Biochemist: The target is a chemotaxis signal transduction protein.

Target sequence: MSQYCTFVLDGHLFGVPVSSVQEVLRAQALTSVPLAPIEVAGLLNLRGQIVTSLELRARLGLRPRPADAPSVNVVVKTADGNAVSLVVDEIGDVIEPPREAFEAPPETVPASVRALVSRVCKLDRQLMLLLDTELAAQVLEPA

Starting binder: GPKLSKAAQIKVFIKLLQDPKFPELSNEDMAAAEDEAAEKAGKDYALFDRLFKEALERALAKKNQ

Folding the sequences together gives this model.
């Protein structure tokens, strides 16, 4: 069964397929991008690869992270061969839930979040929201 | 040569990233330790885990000198 890299945003557990993950990084300085959408946290330089960082709280319509709160970068590969860094509150464990644990997102998930969540996974004490990384990254595309 | 899958490497990486023994190691130290362990471990998950941890311990010892 597929493995998922999990992470936390505003107290909620999200996941992406580990096969989509290029690397996970502790917080590091970002280069500002003037006039970028609020979803753009900045740019990372990964050994010469310039990667756009998404502030995933903003992308999902969640409240901003508290000032000076820690964050983590989850760098994911996109279908076009590029990468995007997802700025999240904290990294979780890698899990391998059974197929029967997955279901459609419930109606209680806010619409802005549900728009970017393909499935949810029932875990013992919480739901994991499976993020659609391709849709999340589309905010970076020109009109 | 044959190496562990990227998924297996990411799993160990995340575990070690969260380990309280290594909070002071940079992203560069983590990457270098991972590369060293991956080179030596082949497809052996337990060996990769051990070698990665040992490489991080060496990096931490150098940082504290």
């Amino acid at each position: 069964m597929s493995q998922y890299c999990t992470f936390v945003l505003d107290g909620h557990l999200f996941g992406v397929p580990v096969s989509s993950v290029q690397e996970v990084l502790r917080a590091q300085a970002l280069t500002s991008v003037p006039l970028a959408p609020i979803e753009v946290a900045g740019l990372l330089n990964l050994r010469g690869q310039i990667v756009t960082s998404l502030e995933l709280r903003a992308r999902l319509g969640l409240r901003p992270r508290p000032a000076d709160a820690p964050s983590v970068n989850v760098v994911v590969k996109t279908a076009d061969g590029n990468a995007v860094s997802l700025v999240v509150d904290e990294i979780g464990d890698v899990i391998e839930p059974p197929r029967e644990a997955f279901e459609a997102p419930p109606e209680t998930v806010p619409a802005s979040v549900r728009a970017l969540v393909s499935r949810v996974c029932k875990l013992d004490r919480q739901l994991m929201l499976l993020l659609d990384t391709e849709l999340a990254a589309q905010v970076l595309e020109p009109a | 040569g044959p190496k562990l899958s990227k998924a297996a490497q990411i799993k160990v990486f995340i575990k070690l990233l969260q380990d309280p023994k290594f909070p002071e190691l940079s992203n560069e130290d983590m990457a270098a330790a991972e590369d060293e362990a991956a080179e030596k471990a082949g497809k052996d998950y337990a060996l990769f885990d051990r070698l990665f941890k040992e490489a991080l311990e060496r990096a931490l010892a150098k940082k504290n000198q």

Structural biologist: All structures and outcomes here are computed predictions, with no binding measurements behind them.

Biochemist: In the first trial, how does changing binder asparagine 27 to phenylalanine affect the favourability of binding?

Structural biologist: It is predicted to drop sharply. Asn27, in the binder's second helix, rests against target Leu25 and Arg26 and hydrogen-bonds to Gln28 and the Arg26 backbone. With phenylalanine, no reliable bound arrangement emerges, perhaps because the ring cannot replace those bonds. The starting design remains our baseline.

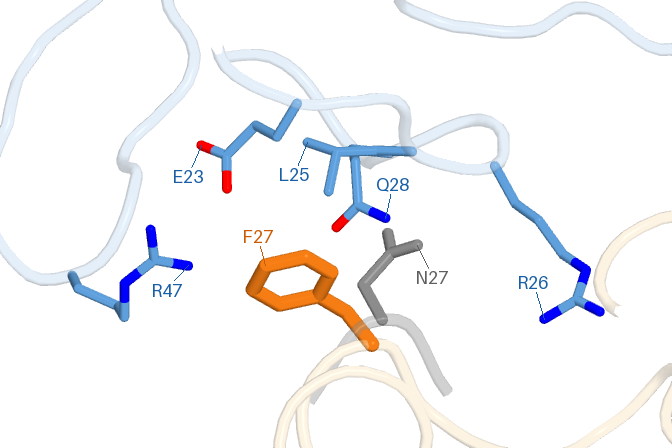
Asparagine 27 to phenylalanine, with the old side chain gray, the new one orange, and target residues including Leu25, Arg26 and Gln28 blue. These views use one predicted model apiece and draw its polar contacts as dashes; a bond that most other predictions lack is treated as absent in the text.

Biochemist: What happens if we go with binder leucine 25 to glutamine?

Structural biologist: Predicted binding gets much weaker. This loop leucine hydrogen-bonds through its backbone to target Arg26, and the variant cannot be placed with confidence. Glutamine has the same backbone, so the hydrophobic side chain may help shape the loop.

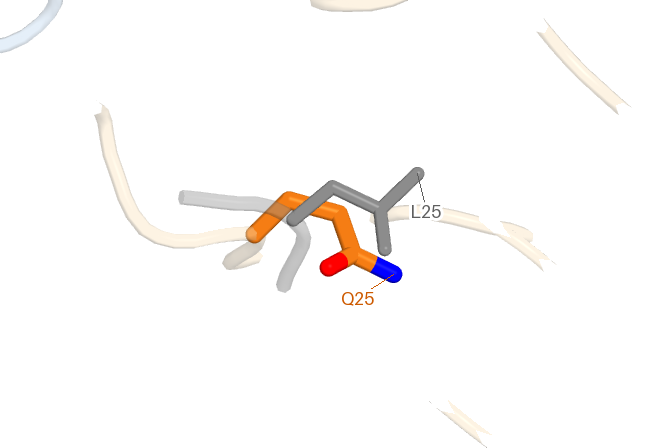
Leucine 25 to glutamine in the binder.

Biochemist: Is glutamine 18 to lysine worth synthesizing for tighter binding?

Structural biologist: Likely yes, as the predicted gain is large. Gln18, in the binder's first helix, touches target Ile91 and hydrogen-bonds to its backbone. Lysine lies along target Ile91 and Gly92 and forms a salt bridge with Asp93. That charge pairing probably explains the gain, and Lys18 enters the baseline.

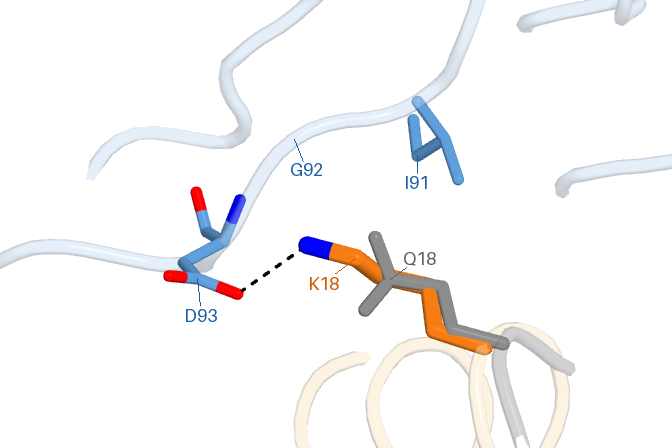
Glutamine 18 to lysine, beside target Ile91, Gly92 and Asp93.

Biochemist: Does isoleucine 14 to tyrosine, together with asparagine 27 to glutamine, tend to improve or spoil binding?

Structural biologist: The pair is predicted to spoil it badly. In the first helix, tyrosine keeps isoleucine's contacts with target Val24 and Ile91 and adds others, including a bond to the Thr6 backbone. Glutamine trades the bonds to target Arg26 and Gln28 for one to the Asn45 backbone, and binder Leu25 releases Arg26. Neither change can be blamed alone.

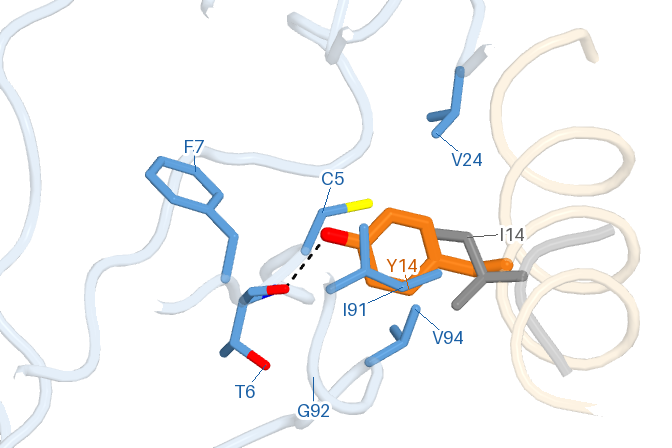
Isoleucine 14 to tyrosine, among target residues including Thr6, Val24 and Ile91.

Biochemist: Tell me plainly whether proline 23 to tryptophan helps or harms.

Structural biologist: It harms predicted binding severely. Pro23, in the binder's loop, only grazes target Arg26, yet tryptophan leaves no convincing complex. Proline's rigidity may hold the neighbouring backbone in position.

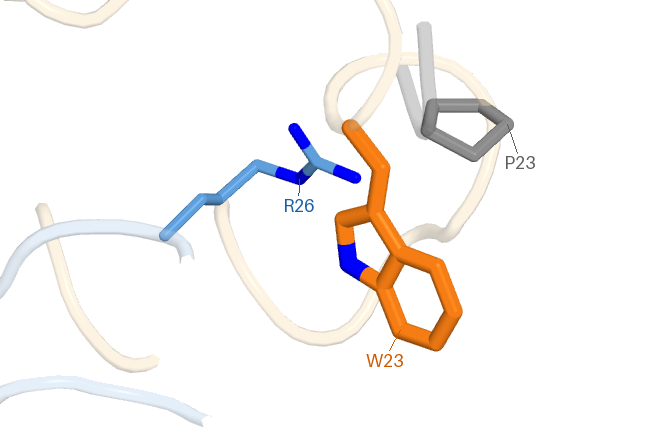
Proline 23 to tryptophan, near target Arg26.

Biochemist: Is binding worse or better with phenylalanine 22 to aspartate?

Structural biologist: Far worse, by prediction. Binder Phe22 makes another of the loop's backbone bonds to target Arg26, and with aspartate the binder's placement becomes uncertain. A small, charged group may not support the loop as the ring does.

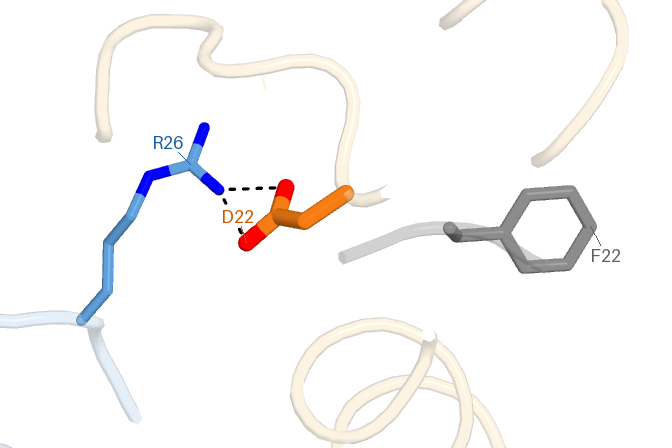
Phenylalanine 22 to aspartate, near target Arg26.

Biochemist: How does the favourability of binding respond to alanine 7 to leucine plus asparagine 27 to serine?

Structural biologist: It falls steeply in the prediction. Binder Ala7, in the first helix, just brushes target Val18, while Asn27 bonds to target Arg26 and Gln28. The variant has no dependable bound structure, and this trial cannot separate the two effects.

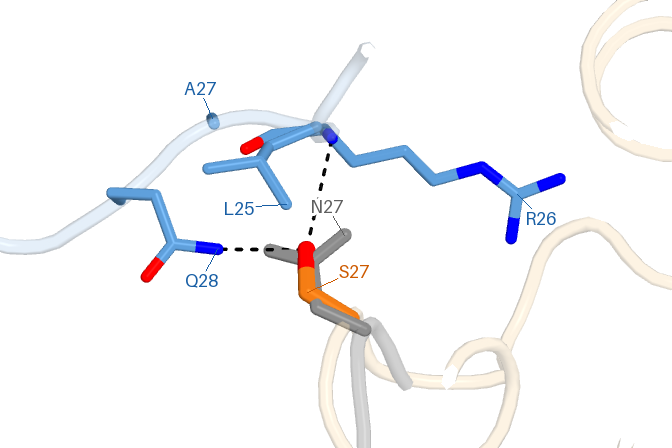
Asparagine 27 to serine, beside target Leu25, Arg26 and Gln28.

Biochemist: What happens with leucine 17 to methionine?

Structural biologist: Predicted binding improves. In the baseline, this first-helix leucine leans on target Arg26. Methionine also reaches target Val24 and Val72, and its backbone bonds to Arg26. Its longer, flexible side chain seems to fit that hydrophobic patch, and Met17 is carried forward.

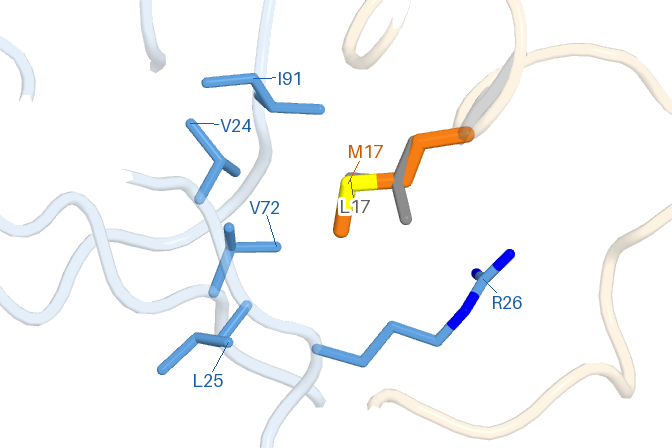
Leucine 17 to methionine, with target Val24, Arg26 and Val72.

Biochemist: Is lysine 18 to arginine worth making for tighter binding?

Structural biologist: Probably not, since predicted binding looks unchanged. Arginine keeps the contacts with target Ile91 and Gly92 and the Asp93 salt bridge, adding a bond to the Ile91 backbone. Either positive residue appears to serve, so Lys18 stays.

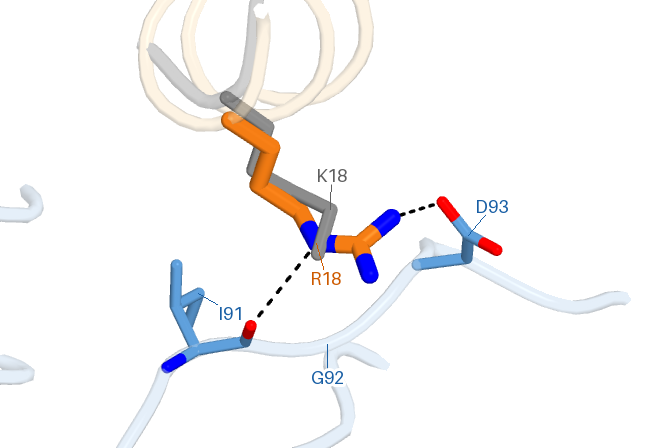
Lysine 18 to arginine, beside target Ile91, Gly92 and Asp93.

Biochemist: Does lysine 18 to leucine improve or spoil binding?

Structural biologist: It is expected to spoil it. Leucine still touches target Ile91 but loses Gly92 and the salt bridge to Asp93, which suggests that hydrophobic contact cannot substitute for the charge.

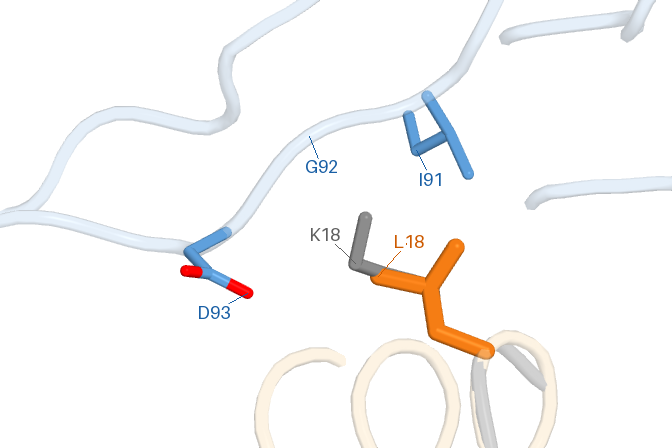
Lysine 18 to leucine, beside target Ile91, Gly92 and Asp93.

Biochemist: Plainly, does methionine 17 to valine help or harm?

Structural biologist: It greatly harms modelled binding. Valine keeps methionine's partners and adds target Leu25. Elsewhere, though, binder Ile10, Ile14 and Leu25 lose their contacts with target Val18, Val24 and Arg26, respectively. The short, branched side chain may shift how the whole binder sits.

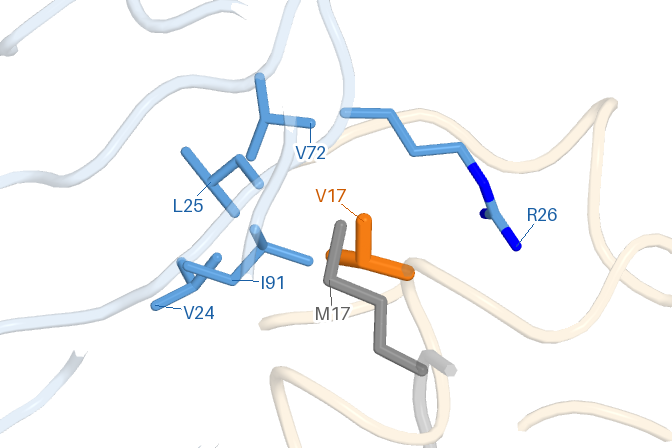
Methionine 17 to valine, with target Val24, Leu25, Arg26 and Val72.

Biochemist: Is binding worse or better with alanine 7 to isoleucine and methionine 30 to tyrosine?

Structural biologist: It is predicted to be much worse. Both original residues scarcely reach the target. Isoleucine now meets target Val18 and Ser19, and tyrosine, in the second helix, hydrogen-bonds to target Arg26. However, binder Phe22 and Leu25 lose their bonds to that arginine, and Ile10 leaves target Val18. Tyrosine might compete with the loop, though its effect is not isolated.

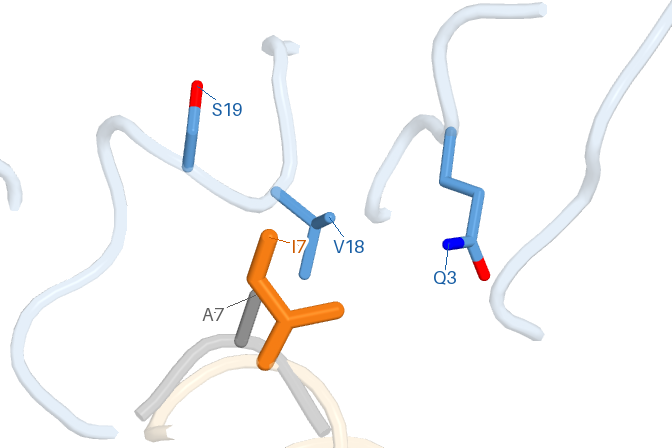
Alanine 7 to isoleucine, near target Gln3, Val18 and Ser19.

Biochemist: How do alanine 7 to glutamate and lysine 11 to valine together affect the favourability of binding?

Structural biologist: It goes up in the prediction. Glutamate settles against target Val18 and Ser19, while valine, a helical turn along, keeps lysine's contact with target Val94. Binder Ile14 moves from target Ile91 to Cys5 and Val94, and Lys18 adds packing against target Asp93. The credit belongs to the pair, and both join the baseline.

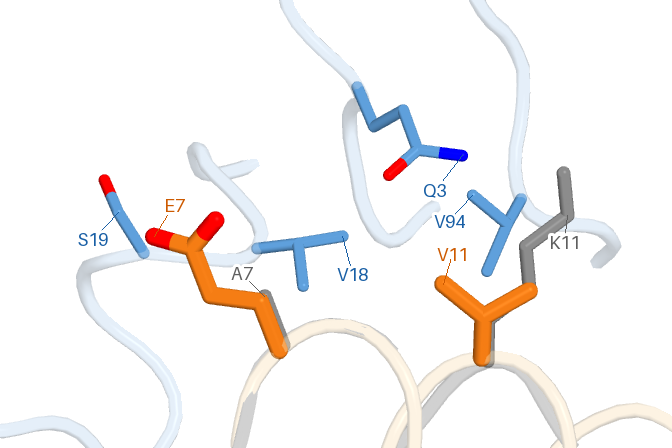
Alanine 7 to glutamate and lysine 11 to valine, with target Val18, Ser19 and Val94.

Biochemist: What happens if we take phenylalanine 22 to tyrosine?

Structural biologist: Predicted binding is roughly unchanged. The backbone bond to target Arg26 persists, and either aromatic ring seems to support the loop. The baseline keeps Phe22.

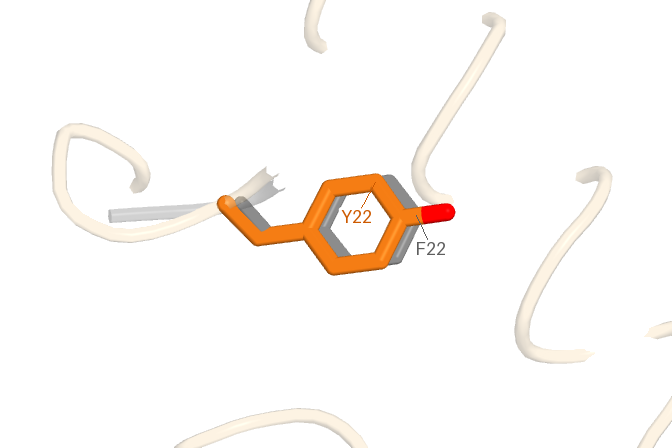
Phenylalanine 22 to tyrosine in the binder.

Biochemist: Would lysine 6 to serine be worth synthesizing?

Structural biologist: Probably not, as computed binding is about the same. Binder Lys6, in the first helix, only skims target Gln22, and serine makes no lasting contact. Little seems to depend on this position, and Lys6 stays.

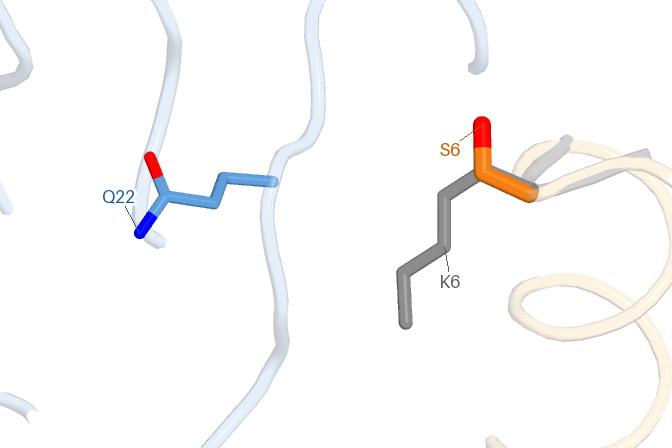
Lysine 6 to serine, near target Gln22.

Biochemist: Does combining phenylalanine 22 to tyrosine with leucine 25 to methionine improve or spoil binding?

Structural biologist: Neither, according to the prediction. Binder Met25 retains the backbone bond to target Arg26, while Tyr22 now only brushes that arginine. The contacts don't explain why losing a bond costs so little. The baseline stands.

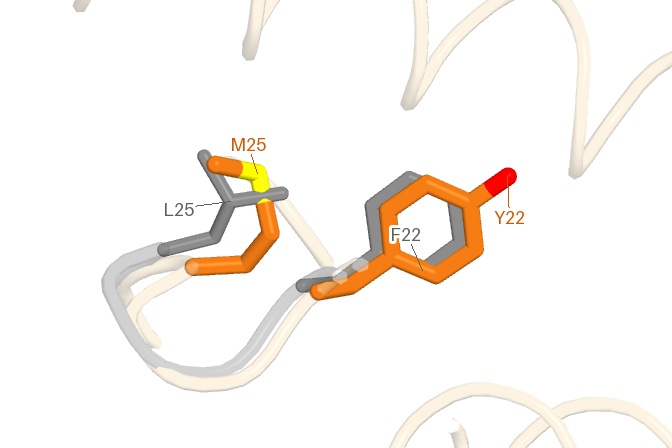
Phenylalanine 22 to tyrosine and leucine 25 to methionine in the binder.

Biochemist: Tell me whether asparagine 27 to serine helps or harms on its own.

Structural biologist: It harms predicted binding greatly. Serine still bonds to target Gln28 and the Arg26 backbone, but no longer nestles against target Leu25 and Arg26. Asparagine's fit apparently matters alongside its hydrogen bonds.

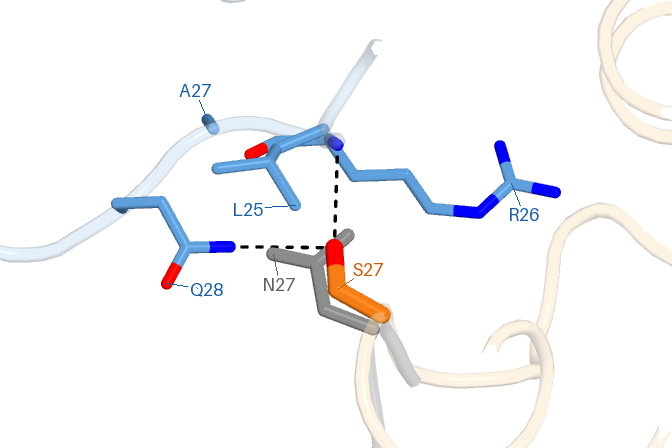
Asparagine 27 to serine, with target Leu25, Arg26 and Gln28.

Biochemist: Is binding worse or better with phenylalanine 22 to glutamate?

Structural biologist: Worse, as modelled. The backbone bond to target Arg26 disappears, and glutamate finds no steady partner. As with aspartate, replacing the ring with an acid may unsettle the loop.

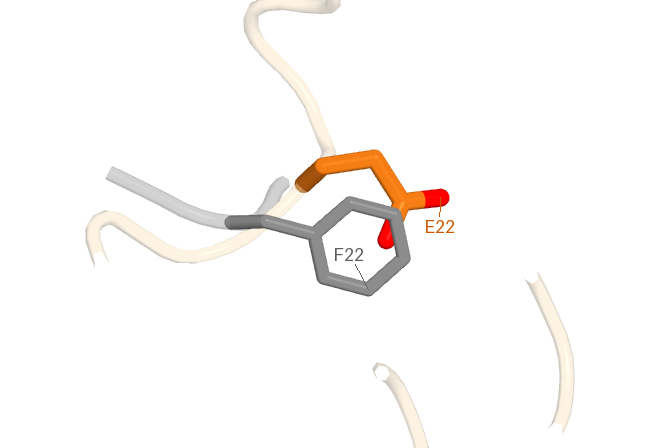
Phenylalanine 22 to glutamate in the binder.

Biochemist: Which design comes out best overall?

Structural biologist: The one carrying Glu7, Val11, Met17 and Lys18. It is predicted to bind far better than the start, with a confidently modelled interface.

Its sequence: GPKLSKEAQIVVFIKLMKDPKFPELSNEDMAAAEDEAAEKAGKDYALFDRLFKEALERALAKKNQ

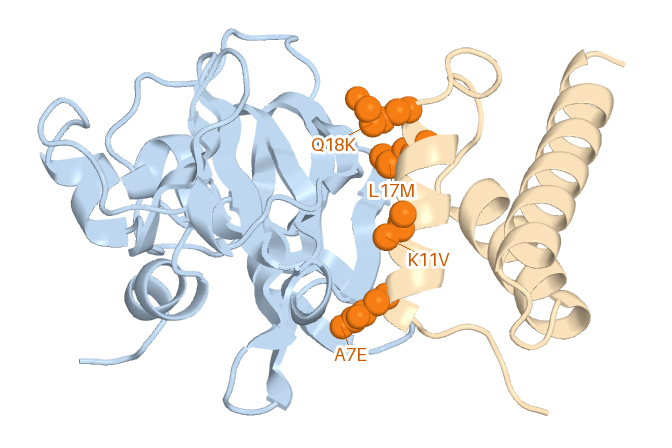
The final complex, with the target pale blue, the binder pale orange, and side chains that differ from the start as orange spheres.

Biochemist: What does this target want from a binder?

Structural biologist: The predictions favor a hydrophobic helix face, with binder Ile10, Val11, Phe13 and Ile14 covering target Cys5, Val18, Val21, Val24 and Val94. Glu7 and Val11 are supported only as a pair. At binder position 17, flexible methionine does better than leucine, and at 18, lysine or arginine supplies a positive charge for target Asp93.

They also favor holding target Arg26 through the backbone at binder positions 17, 22 and 25. The loop appears to need an aromatic residue at 22 and a hydrophobic one at 25, with proline best retained at 23. Binder Asn27 provides both packing and hydrogen bonds around target Arg26.

They argue against acids at binder position 22, tryptophan at 23, glutamine at 25, valine at 17, an uncharged residue at 18, and replacing Asn27. Be wary of extra contacts that come at the expense of the loop's hold on target Arg26.